Shaping a minibinder against a cupin domain

The target is a cupin type-2 domain-containing protein, possibly just one domain of it. The site combines nonpolar side chains and an aspartate on helices, a short stretch of strand, and loops rich in proline and aromatic residues.

The target's sequence: MTADQRAAIVLRPGEGRAIDLGNFVMSLKVSGDDTGNAFSLLEAAEPADFGPPMHIHHDCGEAFFVLEGEYRIFVEADEFDCPAGSFIYIPSGLRHGFRVGPLPSRKLNLYAPAAMVGYFDALSAAITSGDVDPARLDEIARANAMEVVGPVPEGYL

The starting binder, 67 residues long: KIDVWAVWYLYYKLKFFIKEELKGDEEEEERFIAKLKKLSLEELYEIYFGPDNDDELMELIRRVVNQ

Computed backbone of the complex, before any changes:
């Protein structure tokens, strides 16, 4: 069954598979299928003041590299101001979240081992179909080993 | 397009607020969260920002949110 992919993947600026999440778009650079499950990588261009609820990834570590703008990153009881050039690695099992600063910002999202592409694809599909309600959000999270453990940090909406 | 992140914000803000308010009353907590899970974005928005109505969940949340 499995085709062993040995060709390099080279993407120019802005290239990658678009994942439309309504108020912003992520760009998938590589998936687990591309990397033999070693990691997945996306670029996120996120609106000012955006942030997810506090959550835990049970099946992967997550890394951010800030390309433009700034983020406030929350890990357990700590907060970190992360301007462009910042890197943070969040091991599996830690409570975390973030808030985009006052201007739209961009970062890379890396998941190791590969994860979370299914989460973003399922959200995109739910948005497109209009099937966006709390029960669906909980199911999409659960299906991708993501446990929501607290509210969105202040400032969004 | 529907702003899924607004649903995220409102749902999880309300969910964890309810969990704190009903800490120790597992049966009531489960009941209110089950109702919350069935709400649309417009309904979540009305609970958080809008005028009161007759629903038990909205009554509880309104009391707590308006403290």
């Amino acid at each position: 069954m499995t085709a062993d992919q040995r060709a390099a993947i080279v993407l120019r600026p802005g290239e990658g598979r678009a994942i439309d999440l309504g108020n912003f778009v992520m760009s998938l650079k590589v998936s687990g299928d591309d990397t033999g499950n070693a990691f997945s990588l996306l670029e996120a261009a996120e609106p000012a003041d955006f942030g997810p609820p506090m959550h835990i990834h049970h099946d992967c570590g997550e890394a951010f590299f800030v390309l433009e703008g700034e983020y406030r990153i929350f890990v357990e009881a700590d907060e970190f101001d992360c301007p462009a050039g910042s890197f943070i690695y969040i091991p599996s099992g830690l409570r975390h979240g973030f808030r985009v600063g006052p201007l739209p910002s961009r970062k890379l999202n890396l998941y190791a081992p590969a994860a979370m592409v299914g989460y973003f694809d399922a959200l995109s599909a739910a948005i497109t179909s209009g099937d966006v309600d709390p029960a669906r959000l909980d199911e999409i999270a659960r299906a991708n080993a993501m446990e929501v453990v607290g509210p969105v940090p202040e400032g969004y909406l | 397009k529907i702003d899924v992140w607004a649903v995220w914000y409102l749902y999880y803000k309300l969910k964890f607020f309810i969990k704190e308010e009903l800490k120790g009353d597992e049966e009531e907590e489960e009941r209110f969260i089950a109702k919350l899970k069935k709400l649309s974005l417009e309904e979540l928005y009305e609970i958080y920002f809008g005028p009161d109505n007759d629903d038990e969940l909205m009554e509880l949340i309104r009391r707590v949110v308006n403290q």

Nothing here has been assayed: every structure and every effect on binding is a model's prediction. Each step makes one or more swaps in the parent, meaning the best binder so far.

Does swapping Trp8 to Gln make the binder bind better? Yes, predicted binding rises sharply. On the binder's first helix, tryptophan rests against target Pro52, Pro53 and Leu137. Glutamine keeps the latter two and adds a hydrogen bond to target Tyr119, so a slimmer, neutral polar group seems to fit better. This design becomes the parent.

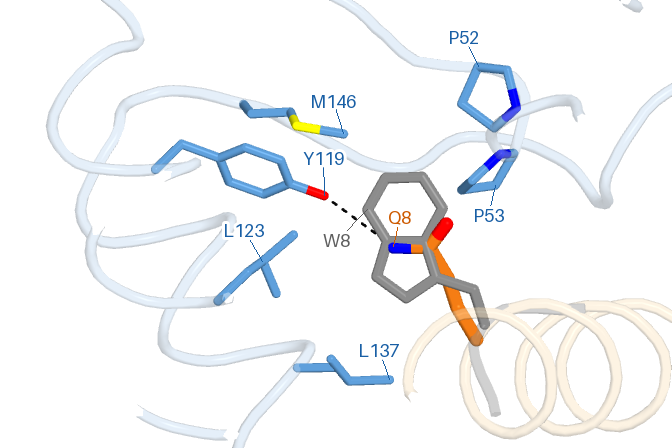
Trp8 to Gln near target Pro53, Tyr119 and Leu137, with the old side chain gray, the new one orange and target residues blue. Here and below, any dashes link polar atoms that lie close in one sampled model; the text follows the consensus of the predictions, so the two can differ.

Could Phe16 to Leu weaken the interaction? Yes, it likely does. Farther along the first helix, the ring lies across target Val148 through Pro151. Leucine finds no lasting contact and the binder shifts, suggesting that it lacks the breadth to cover this stretch.

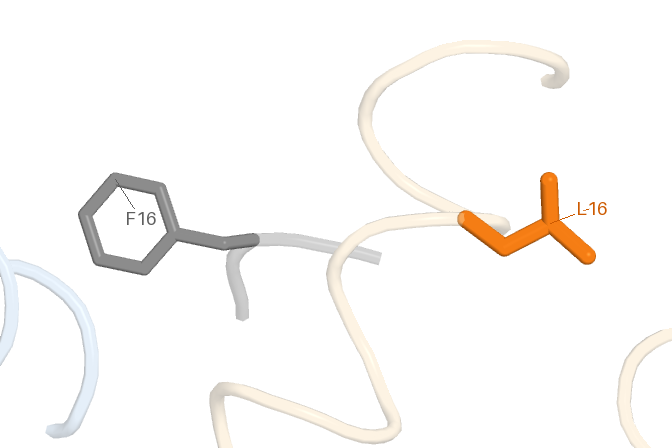
Phe16 to Leu, with the parent laid onto the new pose.

Do Val4 to Ile, Gln8 to Tyr, Lys37 to Arg and Leu44 to Arg bring a gain in affinity? No, predicted affinity falls steeply. The variant cannot be placed reliably on the target. Tyrosine may crowd the space where glutamine meets target Tyr119, but no single swap can be blamed.

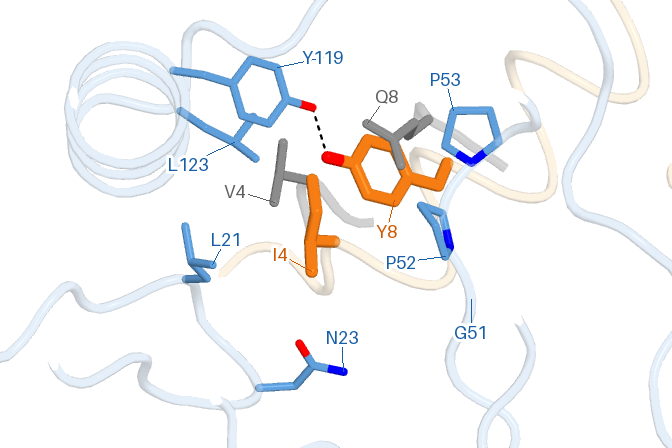
Gln8 to Tyr and Val4 to Ile near target Pro53, Tyr119 and Leu123.

Should Gln8 to Lys with Phe16 to Leu enhance or reduce affinity? It is expected to reduce it greatly. Leucine alone is already a setback, and with lysine no convincing bound arrangement remains. A positive charge may be poorly tolerated beside the target's nonpolar Pro53 and Leu137.

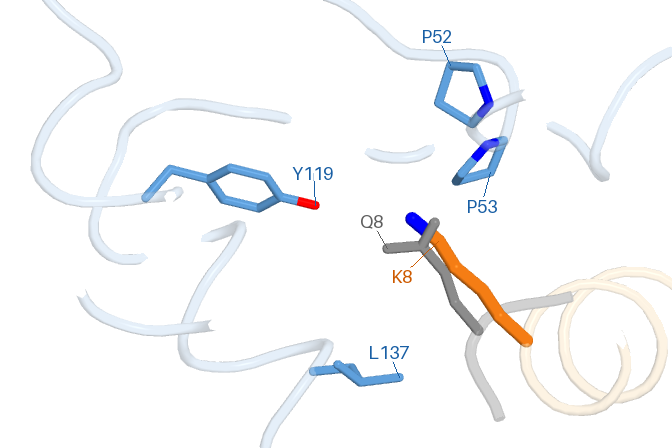
Gln8 to Lys, laid onto the parent's pose, near target Pro53, Tyr119 and Leu137.

Does binding get worse or better with Val7 to Ala, Tyr12 to Leu, Phe16 to Ser and Leu36 to Arg? Much worse, most likely. The binder's placement becomes uncertain. Three side chains on the first helix shrink, plausibly costing nonpolar contact, and leucine cannot supply tyrosine's hydrogen bond to target Asp138.

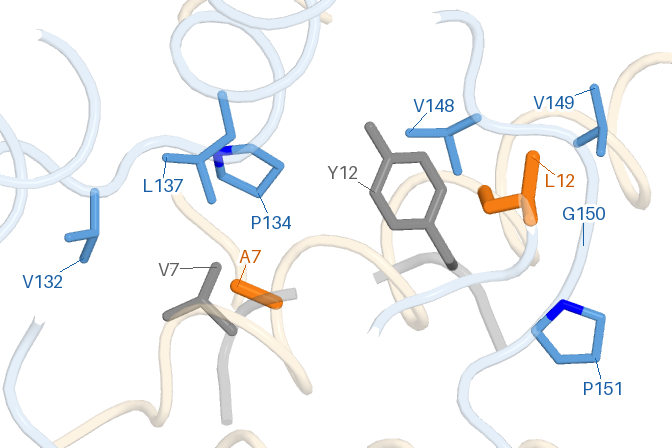
Tyr12 to Leu and Val7 to Ala near target Val132, Leu137 and Val148.

Do Ile2 to Val, Val4 to Arg, Tyr11 to Thr and Phe16 to His improve binding? No, modelled binding is far poorer. Without a trustworthy complex, the cause is a guess: arginine brings charge where valine meets target Ile127 and Val132, and threonine may not reach target Asp138 as tyrosine does.

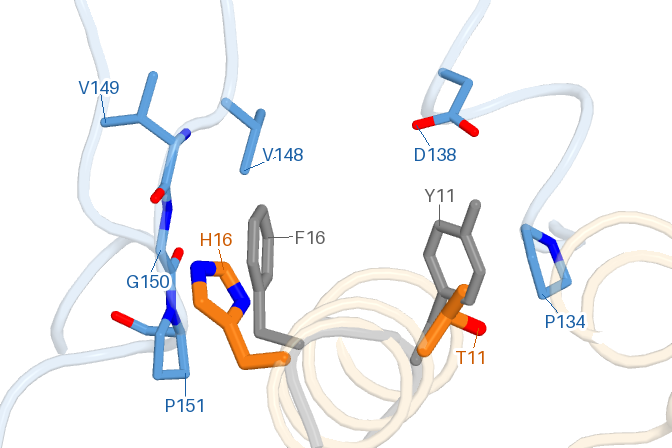
Phe16 to His and Tyr11 to Thr, laid onto the parent's pose, near target Asp138 and Pro151.

Could Gln8 to Phe with Phe16 to Trp weaken the interaction? Yes, it likely weakens it greatly. Phenylalanine still touches target Pro53 and Leu137 but loses the hydrogen bond to target Tyr119. Tryptophan, despite its size, covers only Gly150 and Pro151 of the target. Bigger rings need not make more contact.

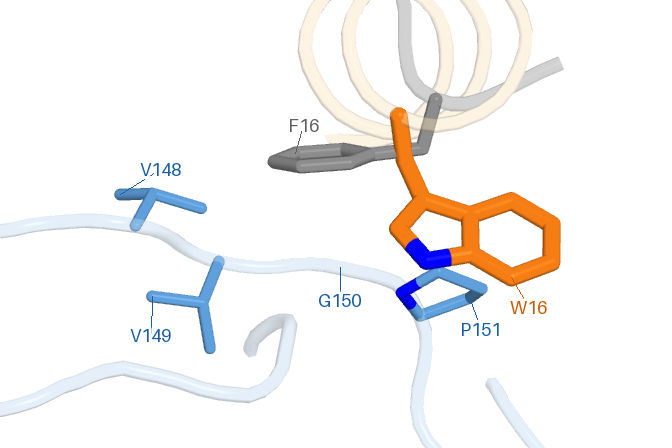
Phe16 to Trp beside target Val148 through Pro151.

Is there affinity to gain from Val4 to Met, Gln8 to Glu, Tyr9 to Met and Tyr11 to Phe? No, a large loss is predicted. Binder Met4 reaches farther, adding target Leu123 and Leu137, and binder Met9 keeps target Val152. However, positions 8 and 11 give up their hydrogen bonds to target Tyr119 and Asp138, and glutamate's charge may be costly to bury.

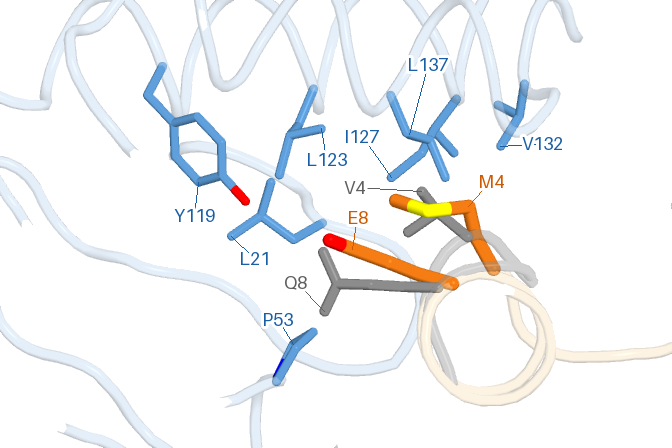
Val4 to Met and Gln8 to Glu near target Tyr119, Leu123 and Leu137.

Are Lys13 to Ala, Glu29 to Ala, Lys37 to Ser and Ile61 to Thr together enhancing or reducing? They are expected to reduce affinity strongly. Position 13 loses a hydrogen bond to the backbone of target Val152. On the second helix, position 37 loses target Ala135 and its salt bridge with target Asp138, and the binder shifts. Positions 29 and 61 lie off the interface, though they might affect the binder's fold.

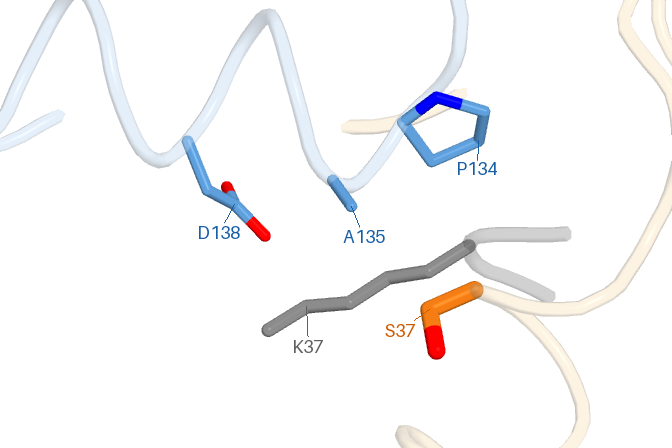
Lys37 to Ser near target Pro134, Ala135 and Asp138.

Which way does binding go with Val4 to Trp, Tyr11 to Leu, Phe16 to Glu and Lys37 to Ile? Far down, most likely. No dependable complex emerges. Tryptophan may be too bulky beside target Ile127 and Val132, while leucine and isoleucine cannot make the parent's polar contacts with target Asp138.

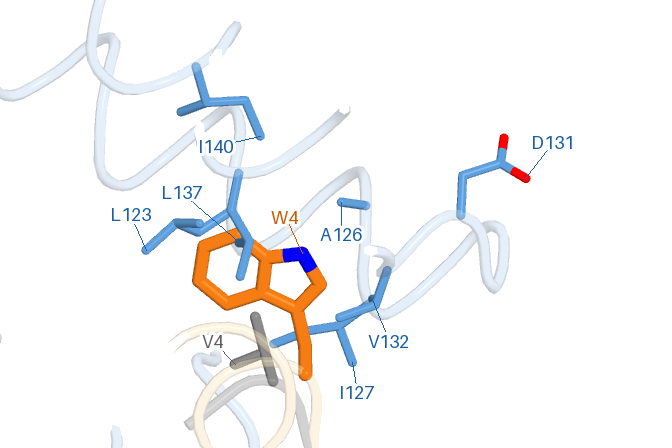
Val4 to Trp, laid onto the parent's pose, near target Leu123, Ile127 and Val132.

Do Trp5 to Phe, Gln8 to Arg, Tyr9 to Leu and Tyr11 to Leu tighten binding? No, computed binding is much weaker. Where the variant sits is unclear. The parent's tryptophan nestles among target Leu21, Asn23, Phe24, Phe50 and Leu123 and makes hydrogen bonds there, so shrinking it while charging position 8 may undermine the fit.

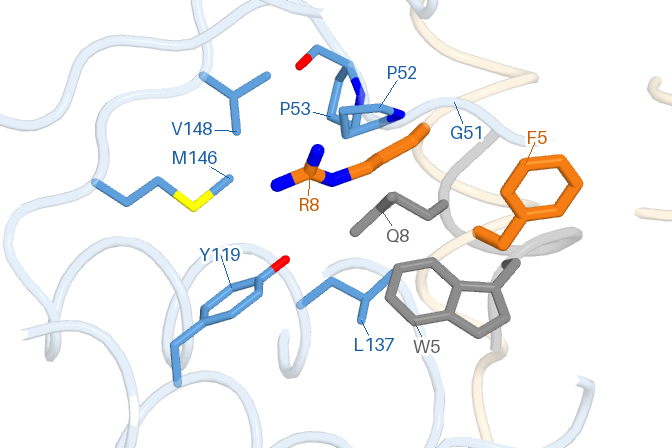
Trp5 to Phe and Gln8 to Arg, laid onto the parent's pose, near target Pro52, Pro53 and Tyr119.

Could Gln8 to Lys, Tyr12 to Ile, Lys13 to Thr and Lys37 to Glu loosen the interaction? Yes, a severe loss is predicted. The model settles on no clear placement. Target Asp138 may be part of the reason, since it would lose its bond to binder Tyr12 and face a like charge at position 37.

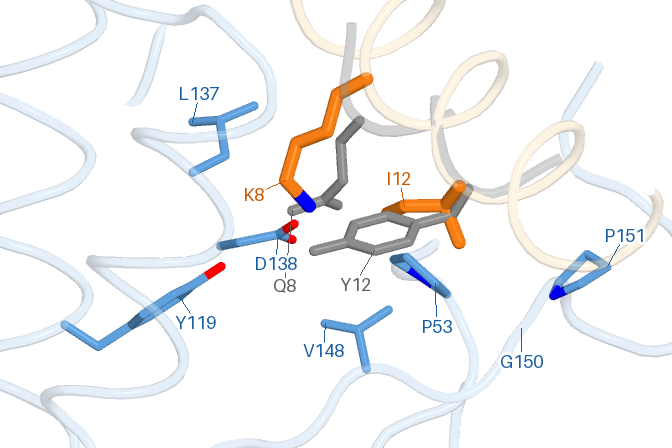
Tyr12 to Ile and Gln8 to Lys near target Pro53, Tyr119 and Asp138.

Do Val7 to Ile and Tyr9 to Asn bring a gain in affinity? Yes, predicted affinity improves. Isoleucine keeps valine's contacts with target Val132, Pro134 and Leu137. Where tyrosine simply leans on target Val152, asparagine hydrogen-bonds to the backbones of target Gly51 and Val152, its short amide apparently well suited to bridging two loops. The pair succeeds even though hydrogen bonds from binder Trp5, Gln8 and Tyr11 drop away, and it carries forward as the new parent.

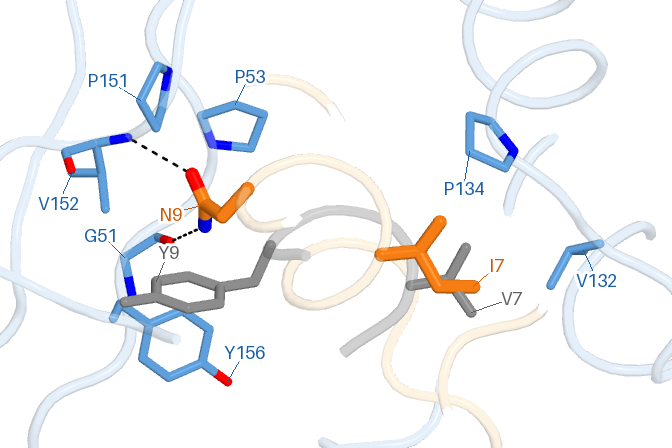
Tyr9 to Asn and Val7 to Ile near target Gly51, Val132, Pro134 and Val152.

Should Lys1 to Ile with Phe16 to His enhance or reduce affinity? It is expected to do neither. The binder's tip trades contacts, including a salt bridge with target Asp20, for a touch on target Asn23. Histidine lets go of target Gly150 and Pro151. The contacts do not clearly explain the tie, though the ring at 16 already covers less in this parent, which stays.

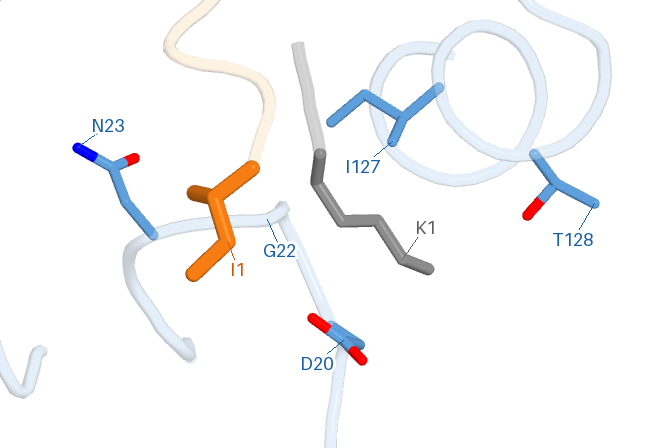
Lys1 to Ile near target Asp20, Gly22 and Asn23.

Does binding get worse or better with Trp5 to Phe alone? Worse, most likely. The smaller ring keeps target Phe24, Phe50, Pro52 and Pro53 and picks up target Gly51, but no longer reaches target Leu21, Asn23 or Leu123. This pocket appears to need tryptophan's full breadth.

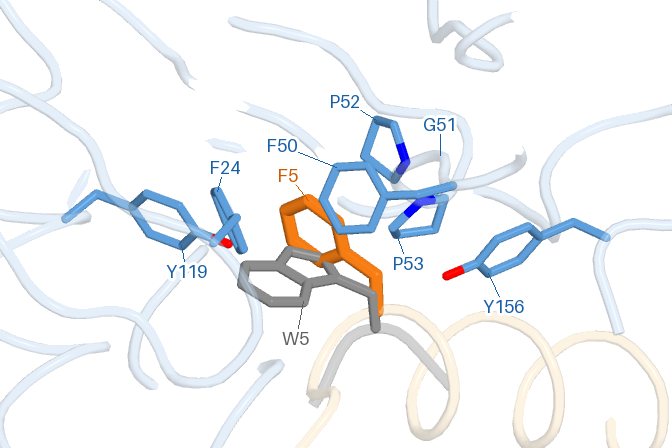
Trp5 to Phe near target Phe24, Phe50 and Pro52.

Do Gln8 to Lys, Tyr11 to Gln, Lys13 to Pro and Leu39 to Gly help the binder bind? No, predicted binding drops heavily. No credible bound structure results. Lysine again puts charge at position 8, and proline, which lacks a backbone NH, may disrupt the first helix.

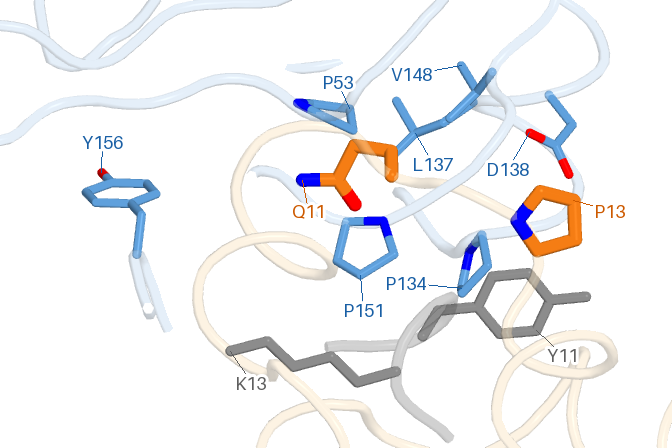
Lys13 to Pro and Tyr11 to Gln, laid onto the parent's pose, near target Pro134, Asp138 and Pro151.

Could Gln8 to Val, Tyr11 to Phe, Lys37 to Gly and Tyr45 to Leu weaken the interaction? Yes, it is likely far weaker. The first three positions keep their partners, and position 45 loses only a glancing touch on target Leu157, so local contacts explain little. Valine and glycine may make their helices less stable.

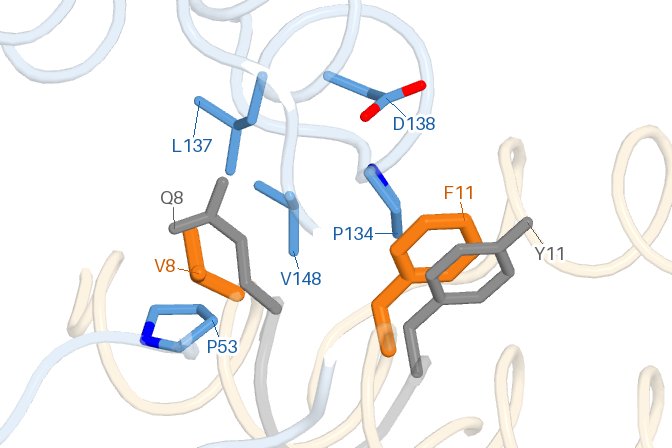
Gln8 to Val and Tyr11 to Phe near target Pro53, Pro134 and Leu137.

Is affinity gained with Asp3 to Gln, Asn9 to Ser, Tyr11 to His and Lys38 to Met? No, computed affinity is greatly reduced. Glutamine and histidine retain target Tyr156 and Pro134, respectively. Serine bonds to the backbone of target Val152 but misses target Gly51, and methionine forfeits the salt bridge with target Asp133. Either loss could contribute.

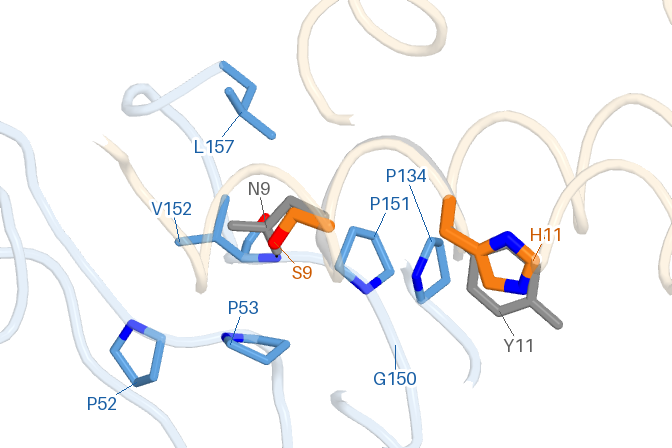
Asn9 to Ser and Tyr11 to His near target Pro134, Pro151 and Val152.

Are Ile2 to Val, Lys13 to Ala, Lys37 to Ser and Tyr45 to Arg together enhancing or reducing? They are expected to enhance affinity. Valine still touches target Val132. Alanine gives up lysine's hydrogen bond to the backbone of target Leu157, but arginine supplies one from the third helix. Serine keeps the bond to target Ala135, which runs between backbones. The same swaps at 13 and 37 belong to an earlier losing set, but this parent has no salt bridge at 37 to lose, which may help explain the difference. All four are kept.

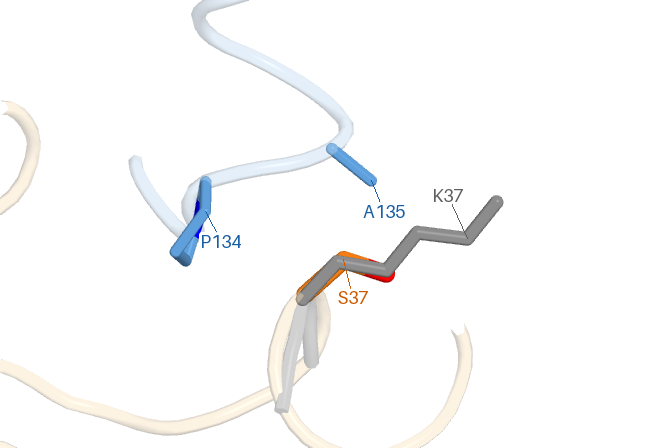
Lys37 to Ser beside target Pro134 and Ala135.

That design is the best overall, predicted to bind far better than the start. It carries Ile2 to Val, Val7 to Ile, Trp8 to Gln, Tyr9 to Asn, Lys13 to Ala, Lys37 to Ser and Tyr45 to Arg.

Its sequence: KVDVWAIQNLYYALKFFIKEELKGDEEEEERFIAKLSKLSLEELREIYFGPDNDDELMELIRRVVNQ

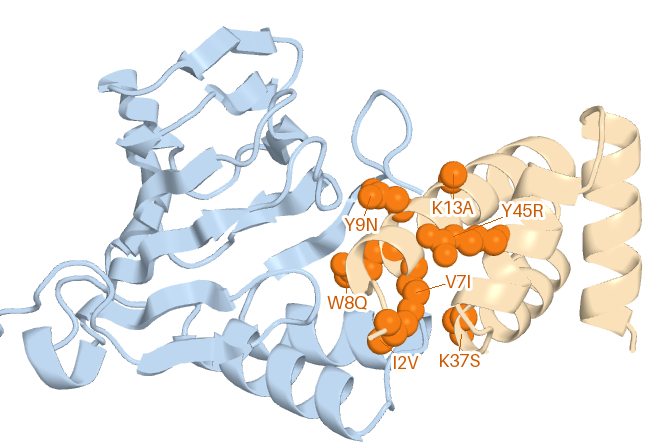
The final complex, with the target pale blue, the binder pale orange and side chains that differ from the start as orange spheres.

What, then, does this target want? The predictions favor an interface carried by the binder's first helix, with modest nonpolar side chains at 4 and 7, tryptophan at 5, neutral glutamine at 8, and asparagine at 9 to bond with the target's loop backbones. Rings at 11, 12 and 16 extend the contact, with binder Tyr12 bonding to target Asp138. Support comes from the backbone at 37, lysine at 38 for target Asp133, and arginine at 45 for target Leu157. Only positions 5, 8 and 16 are tested alone, so the other preferences are less certain. The predictions argue against charge or large rings at 8, a smaller ring at 5, leucine at 16, proline within the first helix, and stripping several of that helix's contacts at once.